Designing a nanobody against endoribonuclease YbeY

How does a binder hold on to a surface where oily and charged groups lie side by side? This site on endoribonuclease YbeY, from candidate phyla bacteria, mixes aromatic rings and methionines with lysines, acids and amides across helix, strands and loops. Covering it means displacing water from both kinds of group.

The target sequence: MKVNIFNQSDYASVDKKRINSLIRKVVKGEGFQLANLNIVITDNNYLKKLNKMFFKKNRPTNVISFNMDEVCEIYVSRDKVKDTKDLYYYIIHGLLHIIGYDHRNKEEVKIMENKCLKYLEYIK

The starting nanobody: QVQLQESGGGLVQAGGSLRLSCAASGTIGIFNTMGWYRQAPGKEREFVAAITFSGVARYADSVKGRFTISRDNAKNTVYLQMNSLKPEDTAVYYCAVLPLGRRSGGSKEYWGQGTQVTVSS

Backbone model:
Amino acid sequence: MKVNIFNQSDYASVDKKRINSLIRKVVKGEGFQLANLNIVITDNNYLKKLNKMFFKKNRPTNVISFNMDEVCEIYVSRDKVKDTKDLYYYIIHGLLHIIGYDHRNKEEVKIMENKCLKYLEYIK
Amino acid sequence: QVQLQESGGGLVQAGGSLRLSCAASGTIGIFNTMGWYRQAPGKEREFVAAITFSGVARYADSVKGRFTISRDNAKNTVYLQMNSLKPEDTAVYYCAVLPLGRRSGGSKEYWGQGTQVTVSS
């Protein structure tokens, strides 16, 4: 599994080693196979335009995920990140979407939230 | 300071093919998203296709299966292969690029001048 983390924002507190460890924990915990993952940390303006360009309506404005066979991408906005816990939450959320979780109904929302919180506790 | 130059437009009979190219020059970086939009007379500009720096592509439903977007990152060039063209594909096709900005200005989209595609019956 190859993970690339690109900080294209002014947020200085990006610990790439910790993010990589978190991603590997989630992938292993879910029994998912992932060849290549690109994580781009950017801003709400970029995500808004990317979302408009790609017509993805079902995702939070702070995270956009693309799942293509051999390469997956997660775009995370730093603009709503108050601390590193917020950043990790958004990364986990995007990764769970790639794995196949969604939040279309109350049960899916609860499952998604519980898994995000579970994996967030790992990083502490 | 990004300039976009579209090429490859023209007149083609229905069922035919065209390949559009758009070369980007200036400071765009490597983490950009490129795309194509079109505008028919009297209509609003509409999304056609887009592609991320790593090759994730998305298409409008009206062109899916007929159009293919691709890119050459070494040349900062995006292509639109248009097959099985229909009269309703007639429009000015615009290239767009969204460079991934740093903190000092955020991301700004840039647009080309457009290239005419005309599909006759």

All structures and binding outcomes here come from computed models of the complex and their evaluation, with nothing measured. Residues are numbered sequentially along each chain, without an antibody numbering scheme. Every substitution is in the binder, and each mutant is compared with the template, the best design so far. The starting nanobody has no reliably predicted position on the target.

What happens when Ser54→Thr and Val56→Ile in CDR2 are combined with Leu98→Gly and Lys108→His in CDR3? The mutant underperforms in silico and is set aside. Neither it nor the template docks convincingly, so there are no dependable contacts to explain the difference.

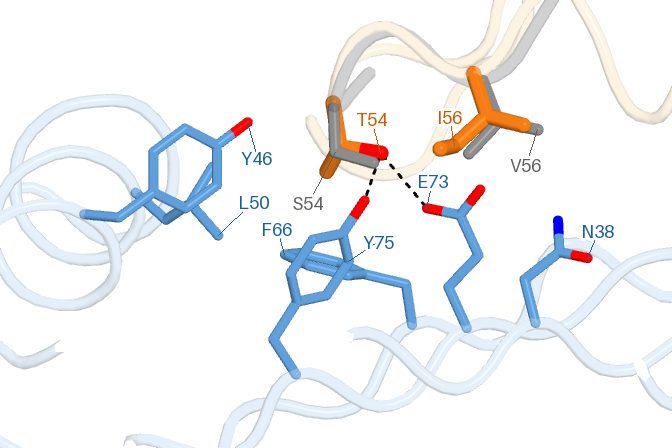
Val56→Ile and Ser54→Thr near target Asn38, Phe66 and Glu73, with the old binder laid onto the new pose, old side chains gray, new ones orange and target residues blue. Throughout, dashed lines are the polar contacts of just the one model drawn; a bond that most other predictions lack is treated as absent in the text.

How does Thr52→Leu, in CDR2, fare alone? Predicted affinity rises, and this mutant becomes the template. A credible pose appears, with Leu52 resting against the target's Phe54 and Phe66. Exchanging a small polar side chain for a larger hydrocarbon probably gives those rings a surface to be buried against.

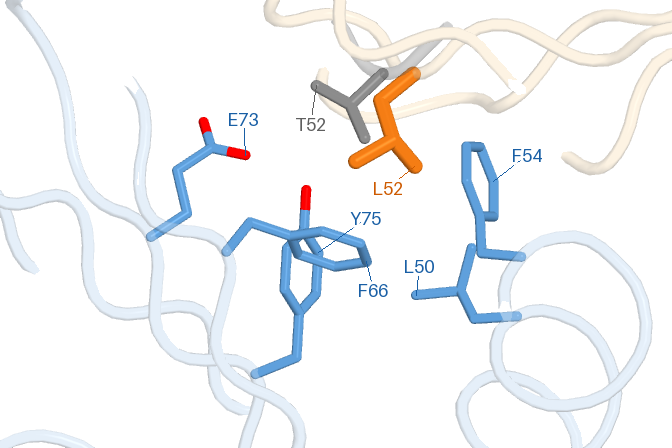
Thr52→Leu with target Leu50, Phe54 and Phe66.

What about Arg58→Phe, further along CDR2? It makes a poorer predicted binder. Arg58 lies against target Phe54 and hydrogen-bonds to its backbone, whereas the mutant has no trustworthy pose. Phenylalanine cannot make that bond, and its rigid ring may also fit badly here.

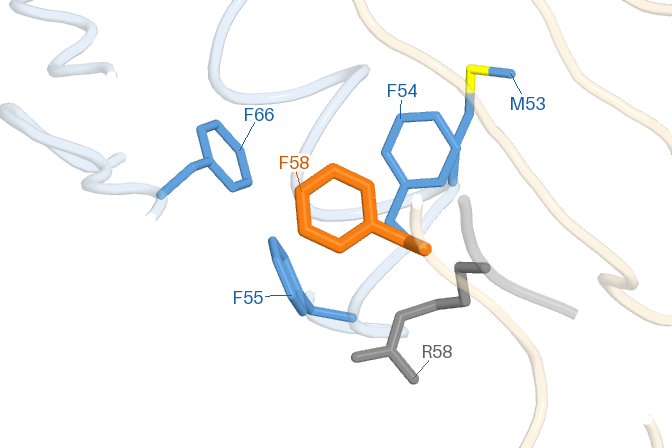
Arg58→Phe with target Met53, Phe54 and Phe55.

Does Pro99→Val in CDR3 change anything? Predicted affinity rises sharply, and the substitution is kept. Both side chains only graze target Tyr46, so direct contact does not explain it. Elsewhere, binder Arg58 reaches target Lys56, binder Asp61 forms a salt bridge with that lysine, and binder Arg102 pairs backbones with target Asp10, while binder Val56 leaves target Phe66. Removing proline's backbone constraint may let the loop, and the whole nanobody, settle differently.

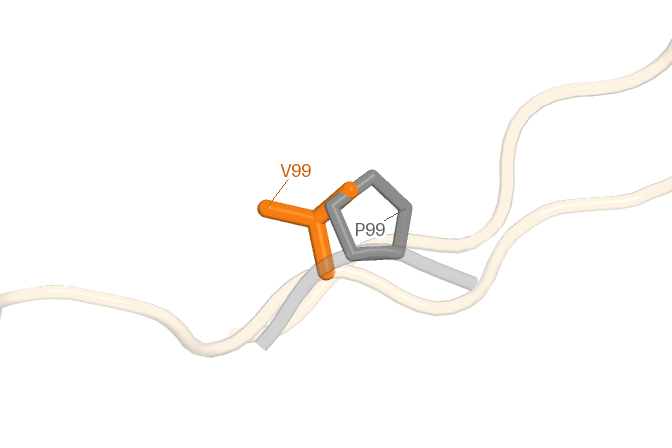
Pro99→Val, with no target residue near enough to be drawn.

What comes of changing CDR2 with Ile51→Trp, Ser54→His, Ala57→Met and Arg58→Ile together? The mutant underperforms badly in silico. In the template, Ser54 hydrogen-bonds to target Glu73, Arg58 lies along target Met53, Phe54 and Lys56, and the other two hardly reach the target. The mutant has no reliable pose. Added bulk may be responsible, but no single substitution can be blamed.

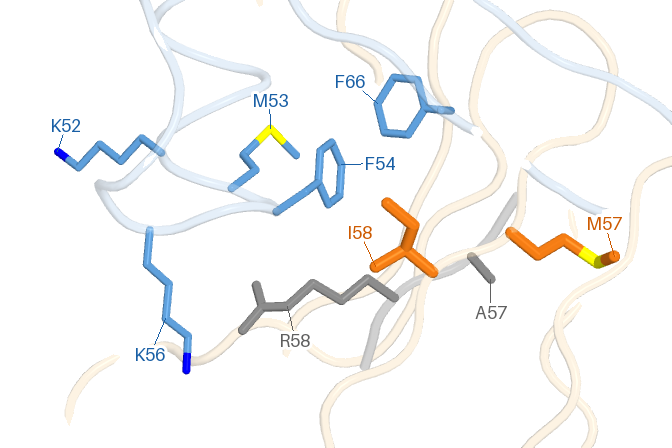
Arg58→Ile and Ala57→Met with target Met53, Phe54, Lys56 and Phe66.

How does the site respond to Leu52→Lys? Predicted affinity falls steeply. Leu52 nestles among the target's Leu50, Phe54 and Phe66, and with lysine the model no longer finds a convincing pose. The likely cost is burying a charge among oily side chains that cannot replace its water.

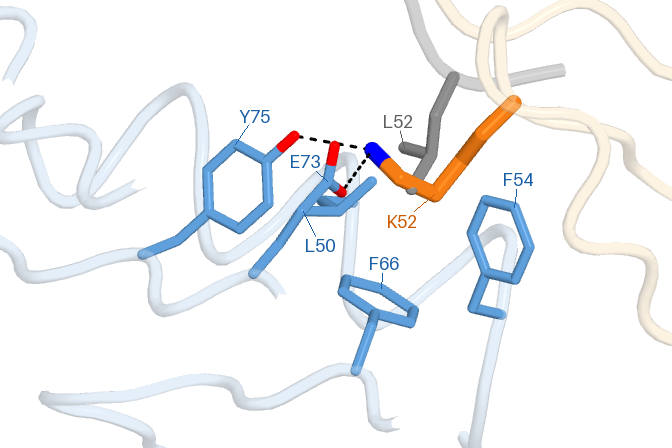
Leu52→Lys with target Leu50, Phe54 and Phe66.

What does Thr33→Val do in CDR1? The result is a much poorer predicted binder. Thr33 hydrogen-bonds to target Tyr46 and touches target Leu50, while valine does neither and meets target Met53 instead. Binder Ala50 and Arg58 also lose their hold on that methionine. Since valine is nearly threonine's shape, the missing hydroxyl is the probable cause.

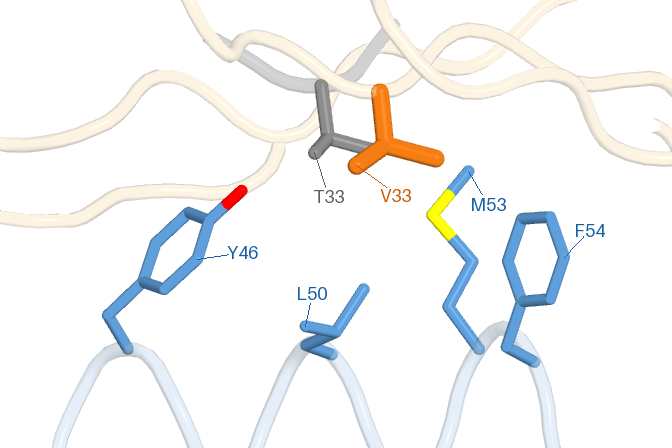
Thr33→Val with target Tyr46, Leu50 and Met53.

And if Phe31→Asn in CDR1 accompanies Arg102→His, Gly105→Leu and Gly106→Ala in CDR3? Predicted affinity drops a long way. Phe31 covers the target's Phe6, Asn38, Val40 and Tyr75, of which asparagine retains Phe6 and Val40. His102 gives up arginine's salt bridge and backbone bond to target Asp10, and the glycines' backbone bonds to target Asp79 and Asp43 disappear. Any of these losses could contribute.

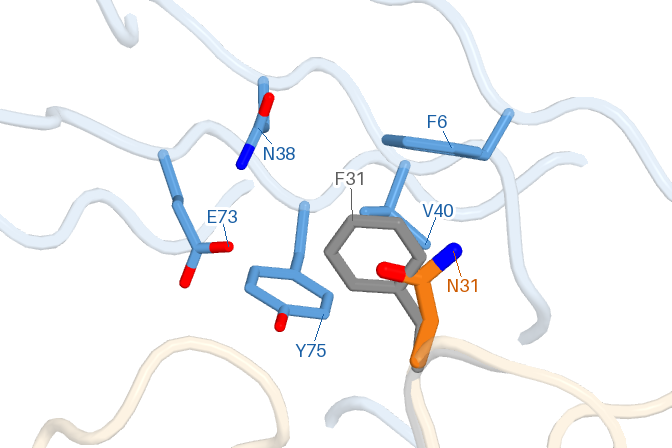
Phe31→Asn with target Phe6, Asn38, Val40 and Tyr75.

What is the effect of Glu109→Met in CDR3? Predicted affinity is essentially unchanged, and the template stays. Glu109 forms a salt bridge with target Lys49. Methionine loses the bridge but still lies along the lysine and also reaches target Met53, so nonpolar contact may make up for the charge pair.

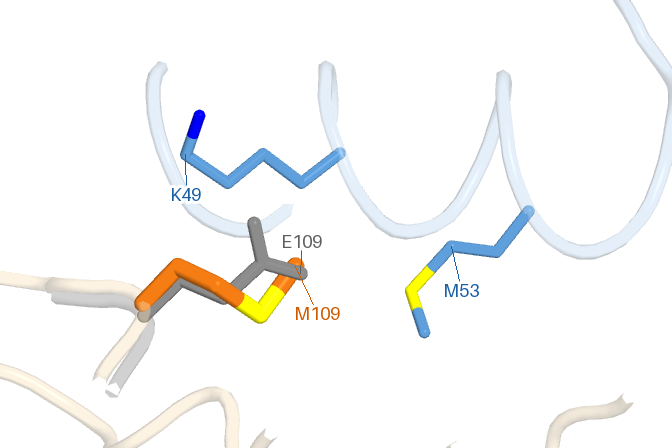
Glu109→Met with target Lys49 and Met53.

How about Leu100→Pro, also in CDR3? The mutant performs about as well as the template in silico and is not adopted. Leu100 touches the target's Gln8, Val40, Thr42 and Tyr46, and proline keeps Gln8 and Tyr46. The loop trades other contacts, losing a salt bridge to target Asp10 while gaining a backbone bond to target Asp43, which may even things out.

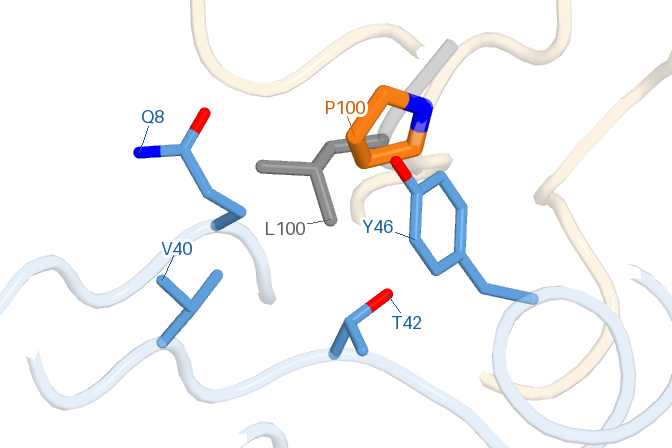
Leu100→Pro with target Gln8, Val40, Thr42 and Tyr46.

What does Ser54→Thr do on its own? Predicted affinity falls. Threonine preserves serine's hydrogen bond to target Glu73 and also presses against that residue. The contacts show no loss to explain the outcome, though the extra methyl group may crowd the carboxylate.

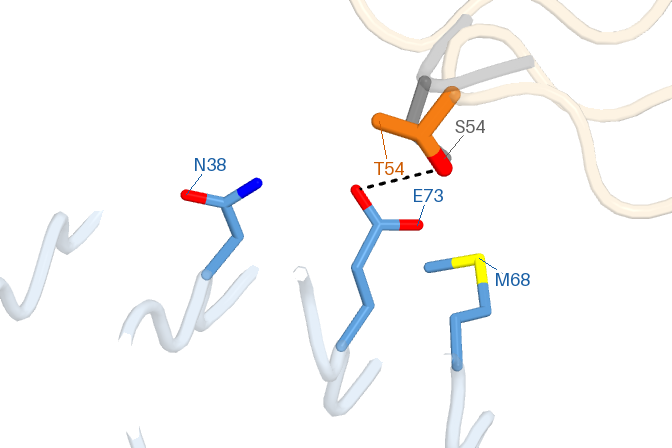
Ser54→Thr with target Asn38, Met68 and Glu73.

And Ser54→Tyr, with its hydroxyl on a ring? This mutant is a poorer predicted binder too. Tyrosine makes no hydrogen bond to target Glu73 and only brushes it and target Asn38, while CDR3 loses polar links to target Asp10 and Asp79. Taken with threonine, this suggests that the position suits a very small hydroxyl-bearing side chain.

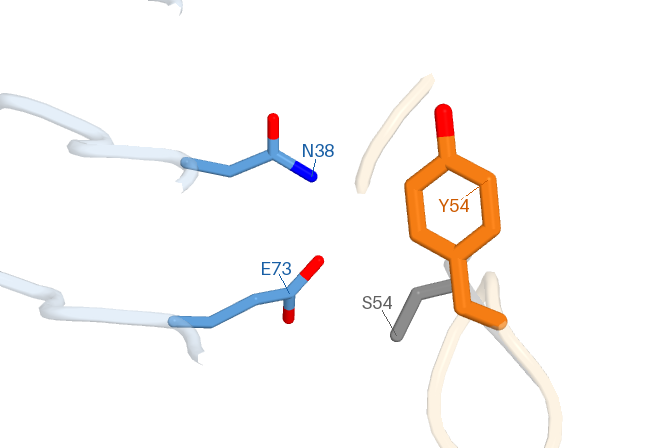
Ser54→Tyr with target Asn38 and Glu73.

Where does Leu100→Tyr lead? It underperforms by a wide margin in silico. Tyrosine keeps target Gln8 and Tyr46 and loses target Val40 and Thr42, but so does proline, at no evident cost. Bulk is the likelier problem: the ring seems to shift the interface, as binder Ile30 leaves target Phe6 and binder Phe31 leaves target Asn38.

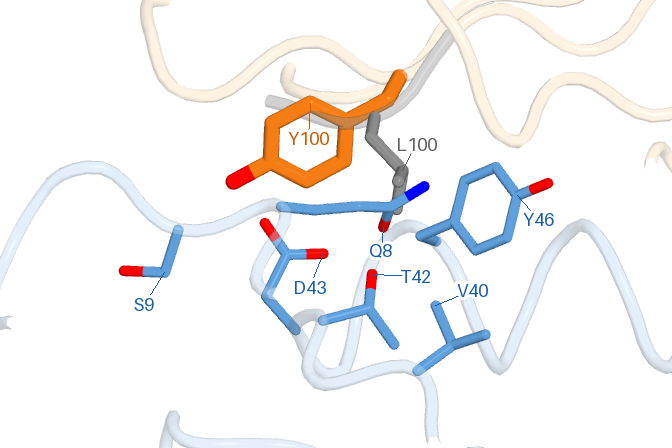
Leu100→Tyr with target Gln8, Val40, Thr42 and Tyr46.

How does Glu109→Val compare with the template? Predicted affinity falls sharply. Valine still touches target Lys49 without the salt bridge, and binder Arg58 comes away from target Met53. Methionine also lacks the bridge, so charge alone cannot be the explanation. A long, flexible side chain appears to suit this position more than a short, branched one.

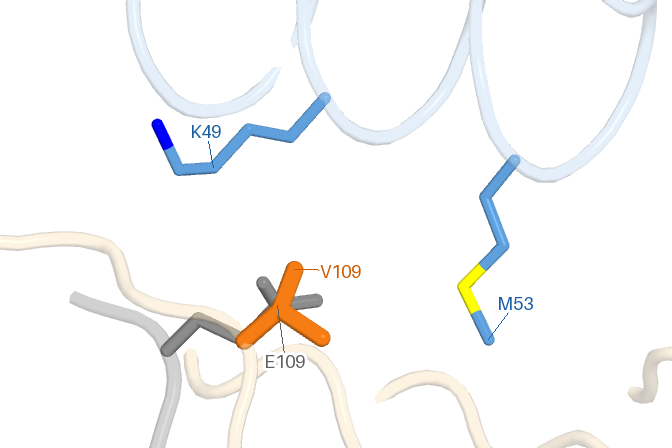
Glu109→Val with target Lys49 and Met53.

What follows from Arg58→Val? Predicted affinity holds roughly level, and the template keeps its arginine. Valine still touches target Phe54 but gives up target Met53, backbone hydrogen bond included. It also removes a positive charge from beside target Lys56, which may offset the loss. Arginine's hydrogen bond thus looks dispensable, and the earlier result with phenylalanine, on a different template, may owe more to shape.

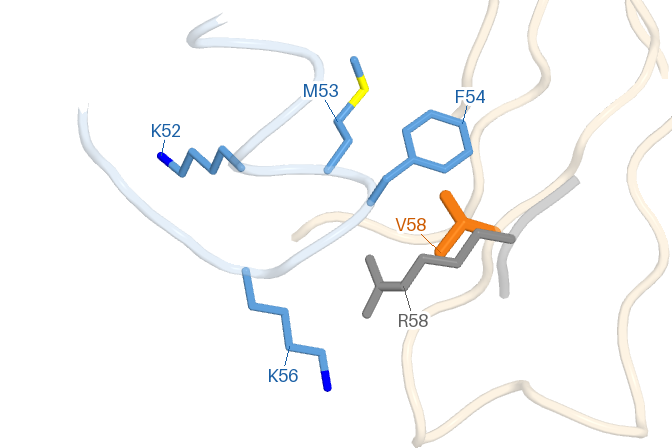
Arg58→Val with target Met53, Phe54 and Lys56.

What if Asn32→Gly in CDR1 joins Leu98→Phe, Ser104→Pro and Gly105→Lys in CDR3? The mutant is a far poorer predicted binder. Position 32 hardly meets the target either way, and Phe98 adds target Asn45 to leucine's contacts with target Tyr46 and Lys49. However, Pro104 and Lys105 make no lasting contact, where their predecessors hydrogen-bond to target Asp79 and, for Ser104, target Tyr11. Binder Phe31 also slips off target Phe6, Asn38 and Val40. The individual effects cannot be separated.

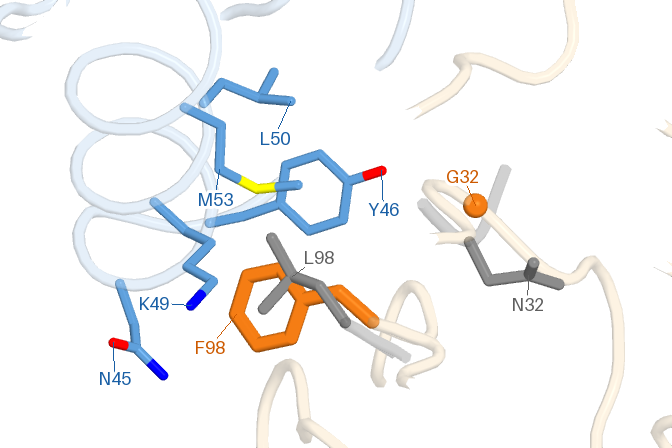
Leu98→Phe and Asn32→Gly with target Asn45, Tyr46 and Lys49.

What about Leu52→Ile and Val56→Tyr in CDR2, together with Gly105→Thr and Glu109→Met in CDR3? This mutant outperforms the template in silico, and all four substitutions are carried forward. Ile52 keeps target Phe54 and Phe66 while exchanging target Leu50 for Met68. Where Val56 touches only target Met68, tyrosine spans that residue and both rings. Met109 again meets target Lys49 and Met53, and Thr105 loses the backbone bond to target Asp79. The salt bridges to target Lys49 and Lys56 go, so broader nonpolar burial is a plausible reason for the gain, though no one substitution can claim it.

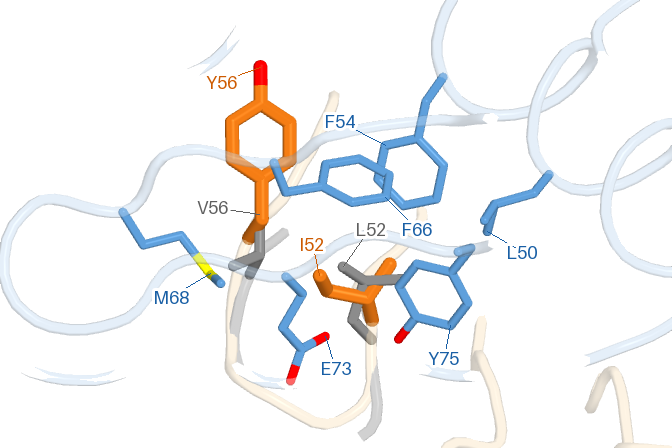
Leu52→Ile and Val56→Tyr with target Phe54, Phe66 and Met68.

What does Tyr56→Ile do to this template? Predicted affinity falls, so tyrosine stays. Isoleucine touches target Phe66 and Met68 but misses target Phe54. Binder Thr33 also loses that ring, and binder Ile52 loses target Met68. This suggests that the broad aromatic side chain helps hold the cluster together.

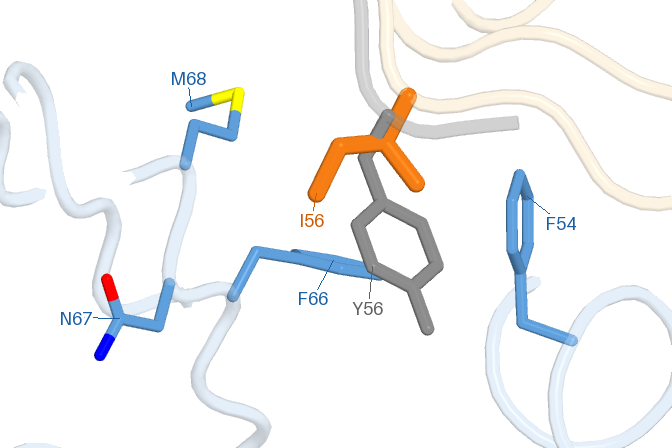
Tyr56→Ile with target Phe54, Phe66 and Met68.

The best design overall therefore carries Thr52→Ile, Val56→Tyr, Pro99→Val, Gly105→Thr and Glu109→Met. It is a far better predicted binder than the starting nanobody, with a confidently modelled interface.

Its sequence: QVQLQESGGGLVQAGGSLRLSCAASGTIGIFNTMGWYRQAPGKEREFVAAIIFSGYARYADSVKGRFTISRDNAKNTVYLQMNSLKPEDTAVYYCAVLVLGRRSTGSKMYWGQGTQVTVSS

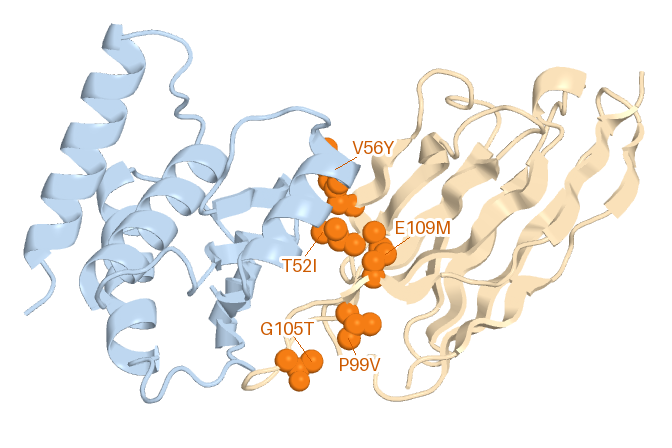
The whole final complex, with the target pale blue, the binder pale orange and side chains that differ from the start as orange spheres.

So what does this target want from a binder? The predictions favor covering its Phe54, Phe66 and Met68 with leucine or isoleucine at binder position 52 and tyrosine at 56. They favor hydroxyls on small side chains at particular spots: Thr33 for target Tyr46 and Ser54 for target Glu73. In the final model, binder Phe31 covers target Phe6, Asn38 and Val40, although it is never tested alone. In CDR3, the predictions prefer valine to proline at 99, leucine or proline at 100, and a long side chain, glutamate or methionine, at 109 beside target Lys49. Binder position 58 accepts arginine or valine against target Phe54.

The predictions argue against lysine at binder position 52, removing the hydroxyl at 33, enlarging 54, phenylalanine at 58, tyrosine at 100 and valine at 109. Salt bridges at the edge appear more negotiable than a closely fitted nonpolar centre with well-placed hydrogen bonds around it.